# Fitting a Nanobody to a Helical Site on a GST C-terminal Domain Protein

A helical surface that mixes greasy and polar side chains poses a double problem. A binder gains by covering leucines and aromatic rings, but it must also offer partners to the carboxylates and amides that it strips of water. Our example is a GST C-terminal domain-containing protein from Hymenolepididae, and the binder is a 121-residue nanobody.

Target sequence: MNSKDLQLLKMGEEQAYLIPKSDYELALQLQYLEWKDKFLSQQGDKKSQRILLNQLSEDMISKTFLSGCNLRVIDLVIAEIIQEHVQNLSFDEKESLHGLLRWYSTVQKHQPCLVAIPFQRTKIY

Starting nanobody: QVQLQESGGGLVQPGGSLRLSCAASGRLGDRFSASWFRQAPGKEREFVAVAIIIFGGEFYADSVQGRFTVSRDDAKNTVYLQMNSLKPEDTAVYYCAILARRGLFDFDRYWGQGTQVTVSS

Predicted structure:
Amino acid sequence: MNSKDLQLLKMGEEQAYLIPKSDYELALQLQYLEWKDKFLSQQGDKKSQRILLNQLSEDMISKTFLSGCNLRVIDLVIAEIIQEHVQNLSFDEKESLHGLLRWYSTVQKHQPCLVAIPFQRTKIY
Amino acid sequence: QVQLQESGGGLVQPGGSLRLSCAASGRLGDRFSASWFRQAPGKEREFVAVAIIIFGGEFYADSVQGRFTVSRDDAKNTVYLQMNSLKPEDTAVYYCAILARRGLFDFDRYWGQGTQVTVSS
């Protein structure tokens, strides 16, 4: 986890991410950032990345958003880094990742311009 | 199963200092985080400070930033809250809490019994 990740968590404070009352949500977001770093480190290893997507999908079966009931910056961060992989899933893969895809669709509805980050070659910001 | 015991509370004058301790059963280094909360009479329990054990780092509520410091001693499995420049508004029962990993994205939370801090002249 790096200083950029910490800045993204602080940006969530303006959107009802409340560190003082949400050490549990902070813990969850730190775990998802760790997952993000592992996922990105395995670029080019599709089997390993698929195992990570399965883990995320199982985690999302019972939750609306990554932190629970509320949309947070972490949902946007994770959705953006996986959106290309999600778009390229086969029929069978989509059935096996239904928790992930339901979550992704929910995030996309709240942020319809999820792929509309200006000049698509720039990362999140 | 984690057992927590706070100590170090007491009566102190405004501007004074106290150091709270929270002794944890088992290895503190195996936990995700250790936190301090407080609850004043008639108010909701509120977050005070957290030490992220597994990754390092500390976070504080705005009301205590710059006055309180959370720290730990892994050899003693103890978390501390150093409280300086105490104000009457800091009067509360202070609780220690531990988050322990249950899975990749789930945690169990454990609470101590609390220790009273009273800031009064």

All structures and binding changes here come from computation, with no measurements behind them. Numbering runs sequentially along each chain and follows no antibody scheme. Mutations are always in the nanobody, and target residues are labelled as such. Each mutant is built on and compared with the reference, the best design so far.

## F55V

F55, in CDR2, rests against target L30 and E34. The affinity prediction for F55V shows essentially no departure from the reference.

The shorter valine makes no lasting contact with the target, which suggests that the ring contributes little. The reference keeps F55.

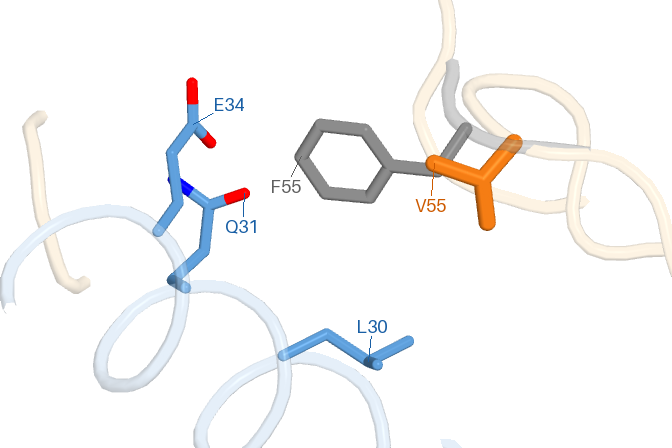
F55V near target L30, Q31 and E34, with the old side chain gray, the new one orange and target residues blue, as in all close-ups. Each close-up shows one of several predicted models, with close polar atoms joined by dashes; only those that persist from model to model count as bonds in the text.

## L99I

L99, in CDR3, lies against target D23 and Y24. According to the structural model, L99I greatly decreases binding.

The mutant cannot be placed reliably on the target, so its contacts are unknown. Isoleucine matches leucine in size but branches closer to the backbone, so shape probably matters here as well as greasiness.

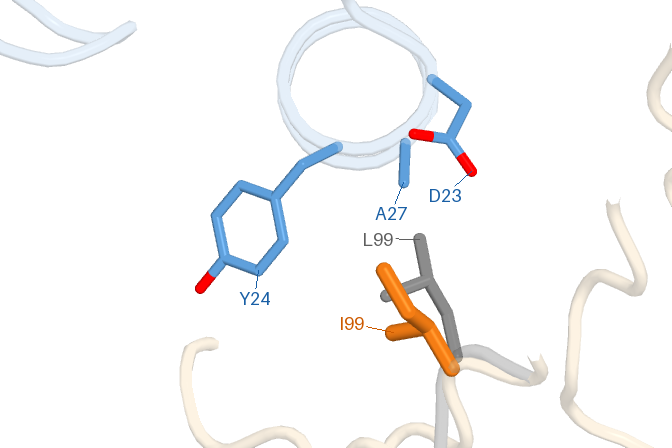
L99I overlaid on the reference pose, with target D23, Y24 and A27.

## F32L+F55W

F32, in CDR1, covers target A27, L30 and Q31, while F55 meets target L30 and E34. The predicted interaction between the target and F32L+F55W suffers badly.

No dependable binding arrangement emerges. One side chain shrinks as the other grows, and this mutant alone cannot tell us which is responsible.

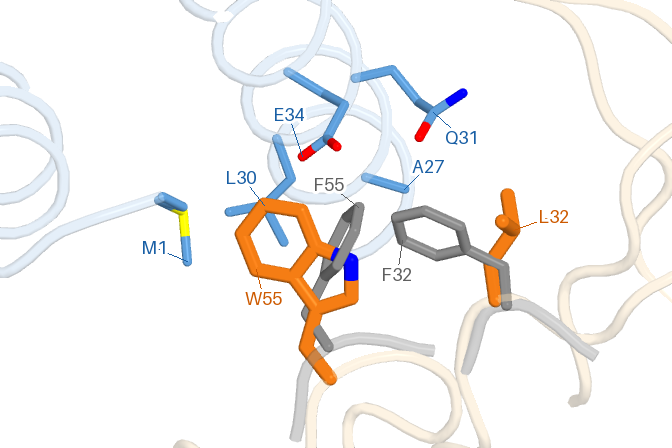
F32L+F55W overlaid on the reference pose, with target M1, A27, L30, Q31 and E34.

## F32L

Now only the ring over target A27, L30 and Q31 changes. F32L, compared with the reference, is predicted to reduce affinity sharply.

The pose is again uncertain. Leucine probably cannot cover this stretch of helix as a flat ring does. F32L is enough to account for the previous result, leaving the effect of F55W unknown.

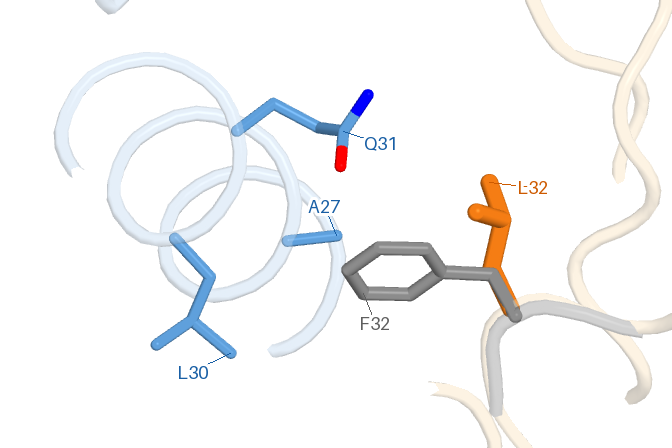
F32L overlaid on the reference pose, with target A27, L30 and Q31.

## S35N

S35, in CDR1, sits against target D23 and hydrogen-bonds to it. The affinity prediction for S35N is a steep decline from the reference.

No convincing complex is found. Asparagine can also donate a hydrogen bond, but its larger amide may not fit where the small hydroxyl does.

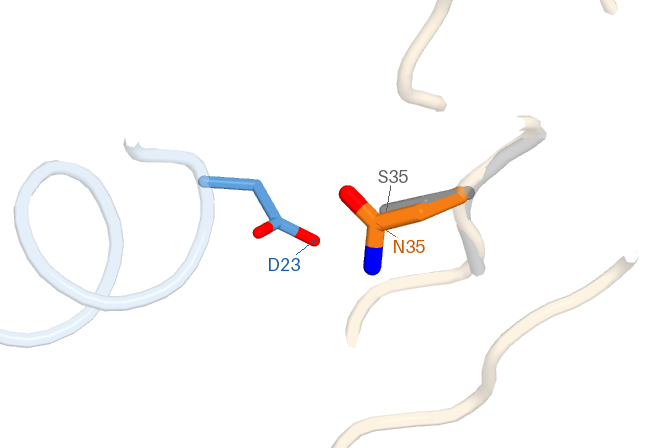
S35N overlaid on the reference pose, with target D23.

## F107Y

F107, in CDR3, nestles among target Y24, A27, L28 and Q31, and its backbone hydrogen-bonds to that tyrosine. According to the model, F107Y greatly decreases binding.

The mutant has no trustworthy pose. Its added hydroxyl needs both room and a polar partner, and this largely nonpolar patch may offer neither.

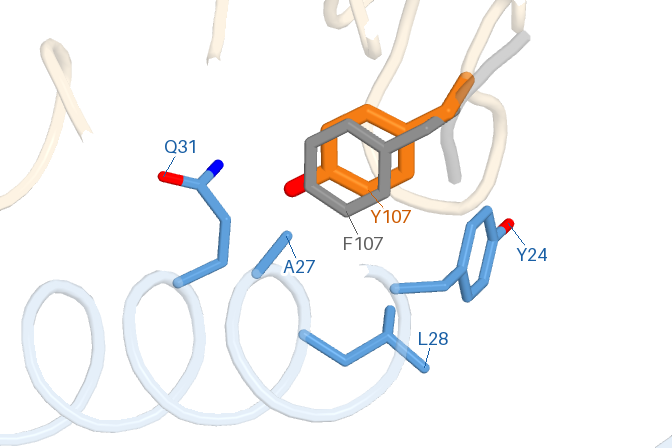
F107Y overlaid on the reference pose, with target Y24, A27, L28 and Q31.

## L99Y+D106A

L99 contacts target D23 and Y24, and D106, also in CDR3, hydrogen-bonds to target Y24. The modelled interaction with L99Y+D106A suffers heavily.

Its placement is unresolved. Tyrosine could crowd position 99, and alanine has no side-chain group for hydrogen bonding, but the two effects cannot be separated.

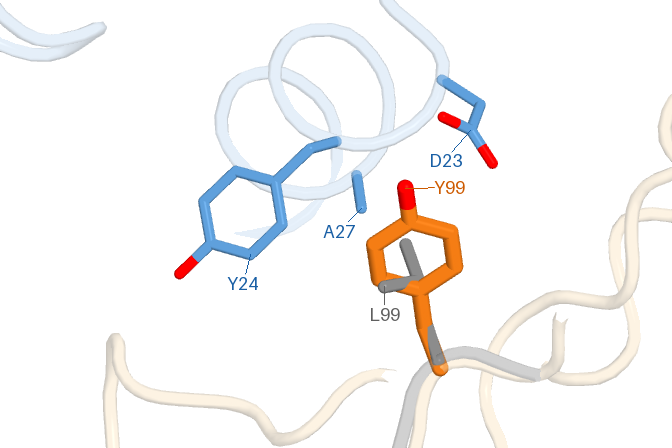
L99Y from the double mutant, overlaid on the reference pose, with target D23, Y24 and A27.

## V50Q+L99I

V50, in CDR2, only grazes target L26, while L99 lies against target D23 and Y24. V50Q+L99I, compared with the reference, is predicted to lower affinity greatly.

No reliable pose results. Since L99I does similar damage alone, we learn only that glutamine at 50 does not rescue it.

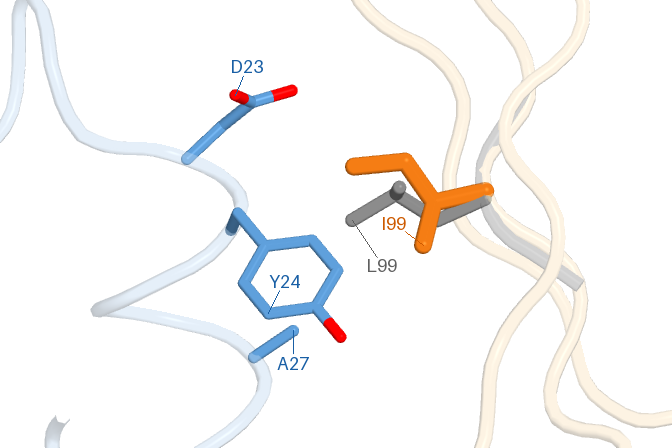
L99I from the double mutant, overlaid on the reference pose, with target D23, Y24 and A27.

## S35G

This mutation removes the serine side chain that hydrogen-bonds to target D23. Predicted affinity for S35G falls far below the reference.

The model cannot settle on a complex. Glycine should crowd nothing, so together with S35N this suggests that the position needs a side chain both small and able to donate a hydrogen bond.

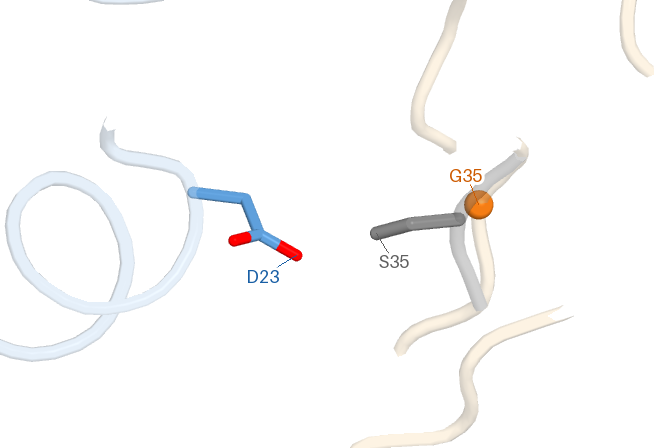
S35G overlaid on the reference pose, with target D23.

## R101W

R101, in CDR3, hydrogen-bonds to target Q31. According to the model, R101W strongly decreases binding.

The docking becomes uncertain. A rigid indole replaces a flexible, charged side chain, so lost polar contact, added bulk or an altered loop could each be the cause.

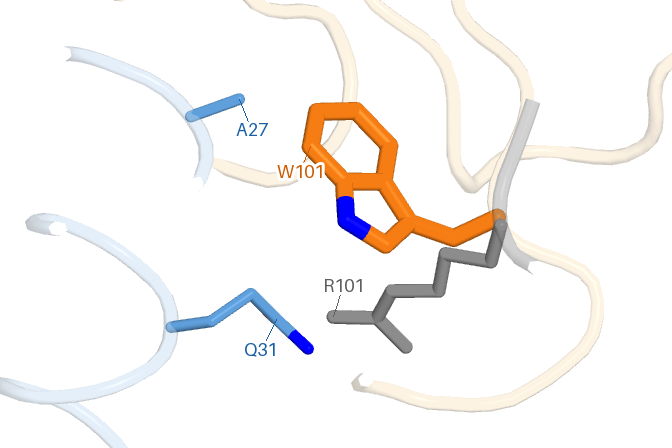
R101W overlaid on the reference pose, with target A27 and Q31.

## F105I

F105, in CDR3, fits among target Q31, Y32, W35 and D59. The predicted interaction with F105I suffers severely.

No well-defined pose remains. Isoleucine is still hydrophobic, but probably lacks the reach and flat face that suit the target's neighbouring aromatic rings.

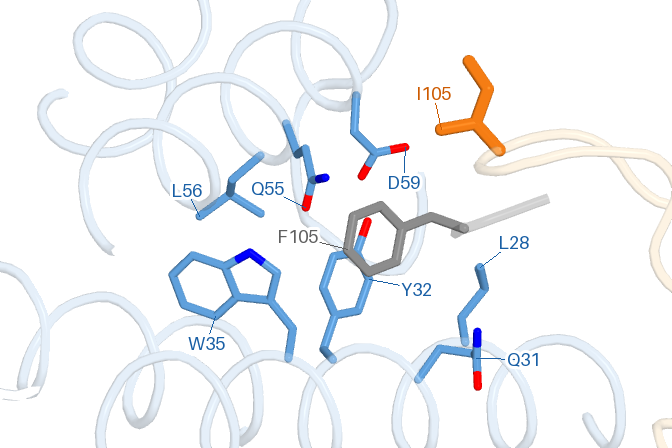
F105I overlaid on the reference pose, with target L28, Q31, Y32, W35, Q55, L56 and D59.

## F59L+F105N

F59, in CDR2, leans on target L26, and F105 contacts target Q31, Y32, W35 and D59. F59L+F105N, compared with the reference, is predicted to reduce affinity greatly.

The mutant cannot be positioned with confidence. Given F105I, losing the ring at 105 is a plausible cause, although neither mutation is isolated here.

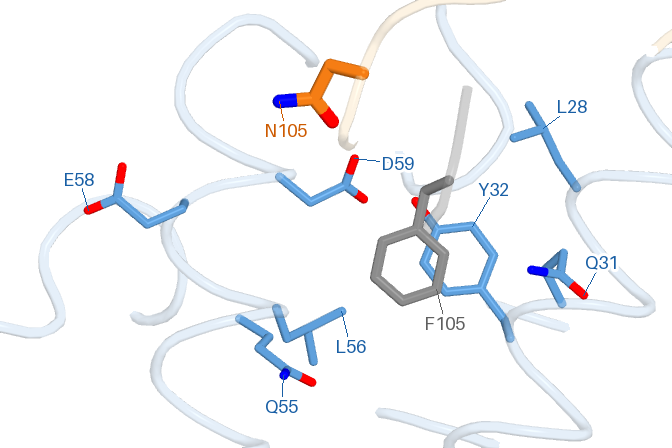
F105N from the double mutant, overlaid on the reference pose, with target L28, Q31, Y32, Q55, L56, E58 and D59.

## I54K

I54, in CDR2, has no persistent contact with the target. The affinity prediction for I54K is an improvement over the reference.

Lysine makes no stable contact either, but the pose shifts and R101 loses its hydrogen bond to target Q31. The contacts do not explain the gain. They do suggest that the lost bond is dispensable, at least in this pose. I54K is carried forward as the new reference.

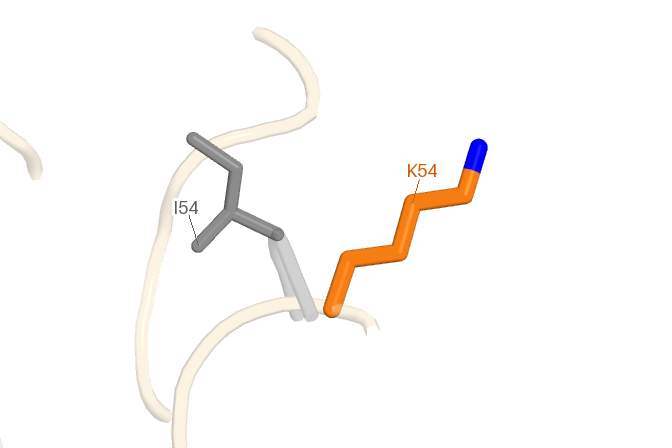
Close-up of I54K, with no target residue near enough to be drawn.

## I52L

I52, in CDR2, lies against target L26 and L30. According to the model, I52L increases binding.

Leucine keeps contact with target L26 and now meets target A27 in place of L30. Moving the branch point outward may let it settle better on this nonpolar strip. The reference now carries I52L+I54K.

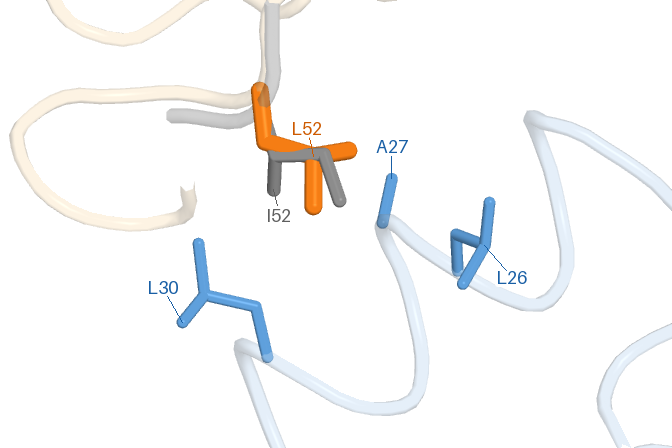
I52L beside target L26, A27 and L30.

## L99H

L99 still sits against target D23 and Y24. The modelled interaction with L99H suffers greatly.

No credible pose is obtained. Histidine is flat and polar, and it joins isoleucine and tyrosine (the latter tested only with D106A) among the unfavourable replacements. All are consistent with a space that suits leucine's particular shape.

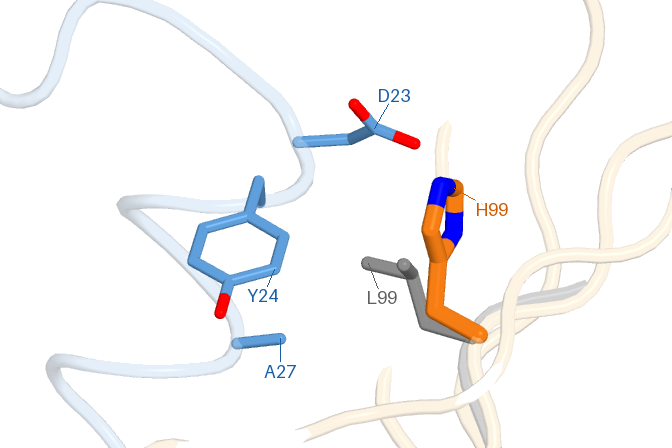
L99H overlaid on the reference pose, with target D23, Y24 and A27.

## L104Q+D106T

In CDR3, L104 touches target Q55 and D106 hydrogen-bonds to target Y24. L104Q+D106T, compared with the reference, is predicted to enhance affinity.

Q104 stays against target Q55, while T106 only brushes target Y24 and gives up the hydrogen bond. An amide may suit a glutamine neighbour better than leucine does, or shedding a negative charge may help on a site with acidic residues. Neither mutation can be credited alone, and both join the reference.

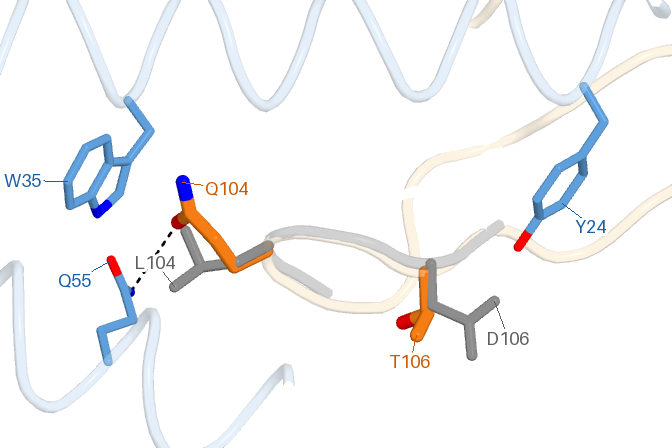
L104Q+D106T with target Y24, W35 and Q55.

## R109H

R109, in CDR3, forms a salt bridge with target D23. Predicted affinity for R109H declines steeply from the reference.

The complex is no longer well defined. Histidine is shorter and mostly uncharged at neutral pH, so it probably cannot stand in for arginine as the carboxylate's partner.

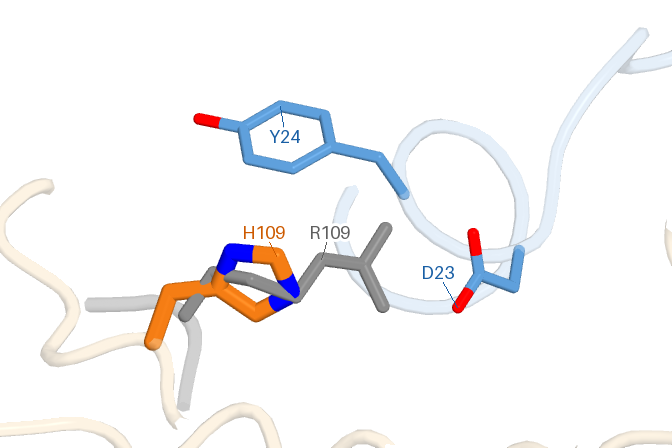
R109H overlaid on the reference pose, with target D23 and Y24.

## S33R+S35A

In CDR1, S33 makes glancing contact with target A27, and S35 hydrogen-bonds to target D23. According to the model, S33R+S35A greatly decreases binding.

No pose can be assigned reliably. Losing the hydroxyl at 35 fits the earlier results there, but a long arginine at 33 could also collide with the helix.

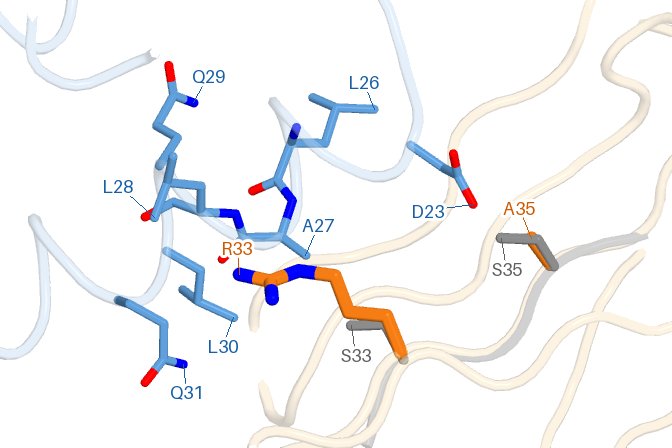
S33R+S35A overlaid on the reference pose, with target D23, L26, A27, L28, Q29, L30 and Q31.

## The final design and what the target wants

The best design carries I52L+I54K+L104Q+D106T. It is predicted to bind far better than the start, with moderate confidence in the modelled interface.

Final nanobody: QVQLQESGGGLVQPGGSLRLSCAASGRLGDRFSASWFRQAPGKEREFVAVALIKFGGEFYADSVQGRFTVSRDDAKNTVYLQMNSLKPEDTAVYYCAILARRGQFTFDRYWGQGTQVTVSS

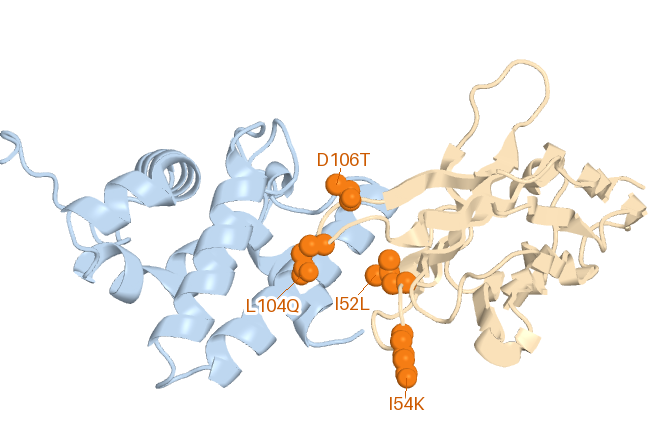
The final complex, with the target pale blue, the nanobody pale orange and the mutated side chains as orange spheres.

In this model, R101 again hydrogen-bonds to target Q31, nanobody R31 forms a salt bridge with target E34, and I53 touches target L30. F32 and F55 are no longer among the main contacts, so the evidence for keeping a ring at 32 applies to the starting pose.

Around target D23, the predictions favor a small hydroxyl at 35 and arginine at 109, with F37, F47, V50 and L99 packed alongside. Along the nonpolar parts of the site they favor specific shapes: leucine at 99 against target Y24, leucine at 52 over target L26, A27 and L30, phenylalanine at 107 by target Y24 and L28, and phenylalanine at 105 by target Y32 and W35.

There is more freedom at the margins. Position 55 tolerates valine, lysine is favored over isoleucine at 54, and glutamine at 104 with threonine at 106 is favored as a pair. The predictions argue against removing the polar partners of target D23, putting tryptophan at 101, giving up the ring at 105, or adding a hydroxyl at 107. At the centre of this site, even a substitution that looks conservative can carry a large predicted cost.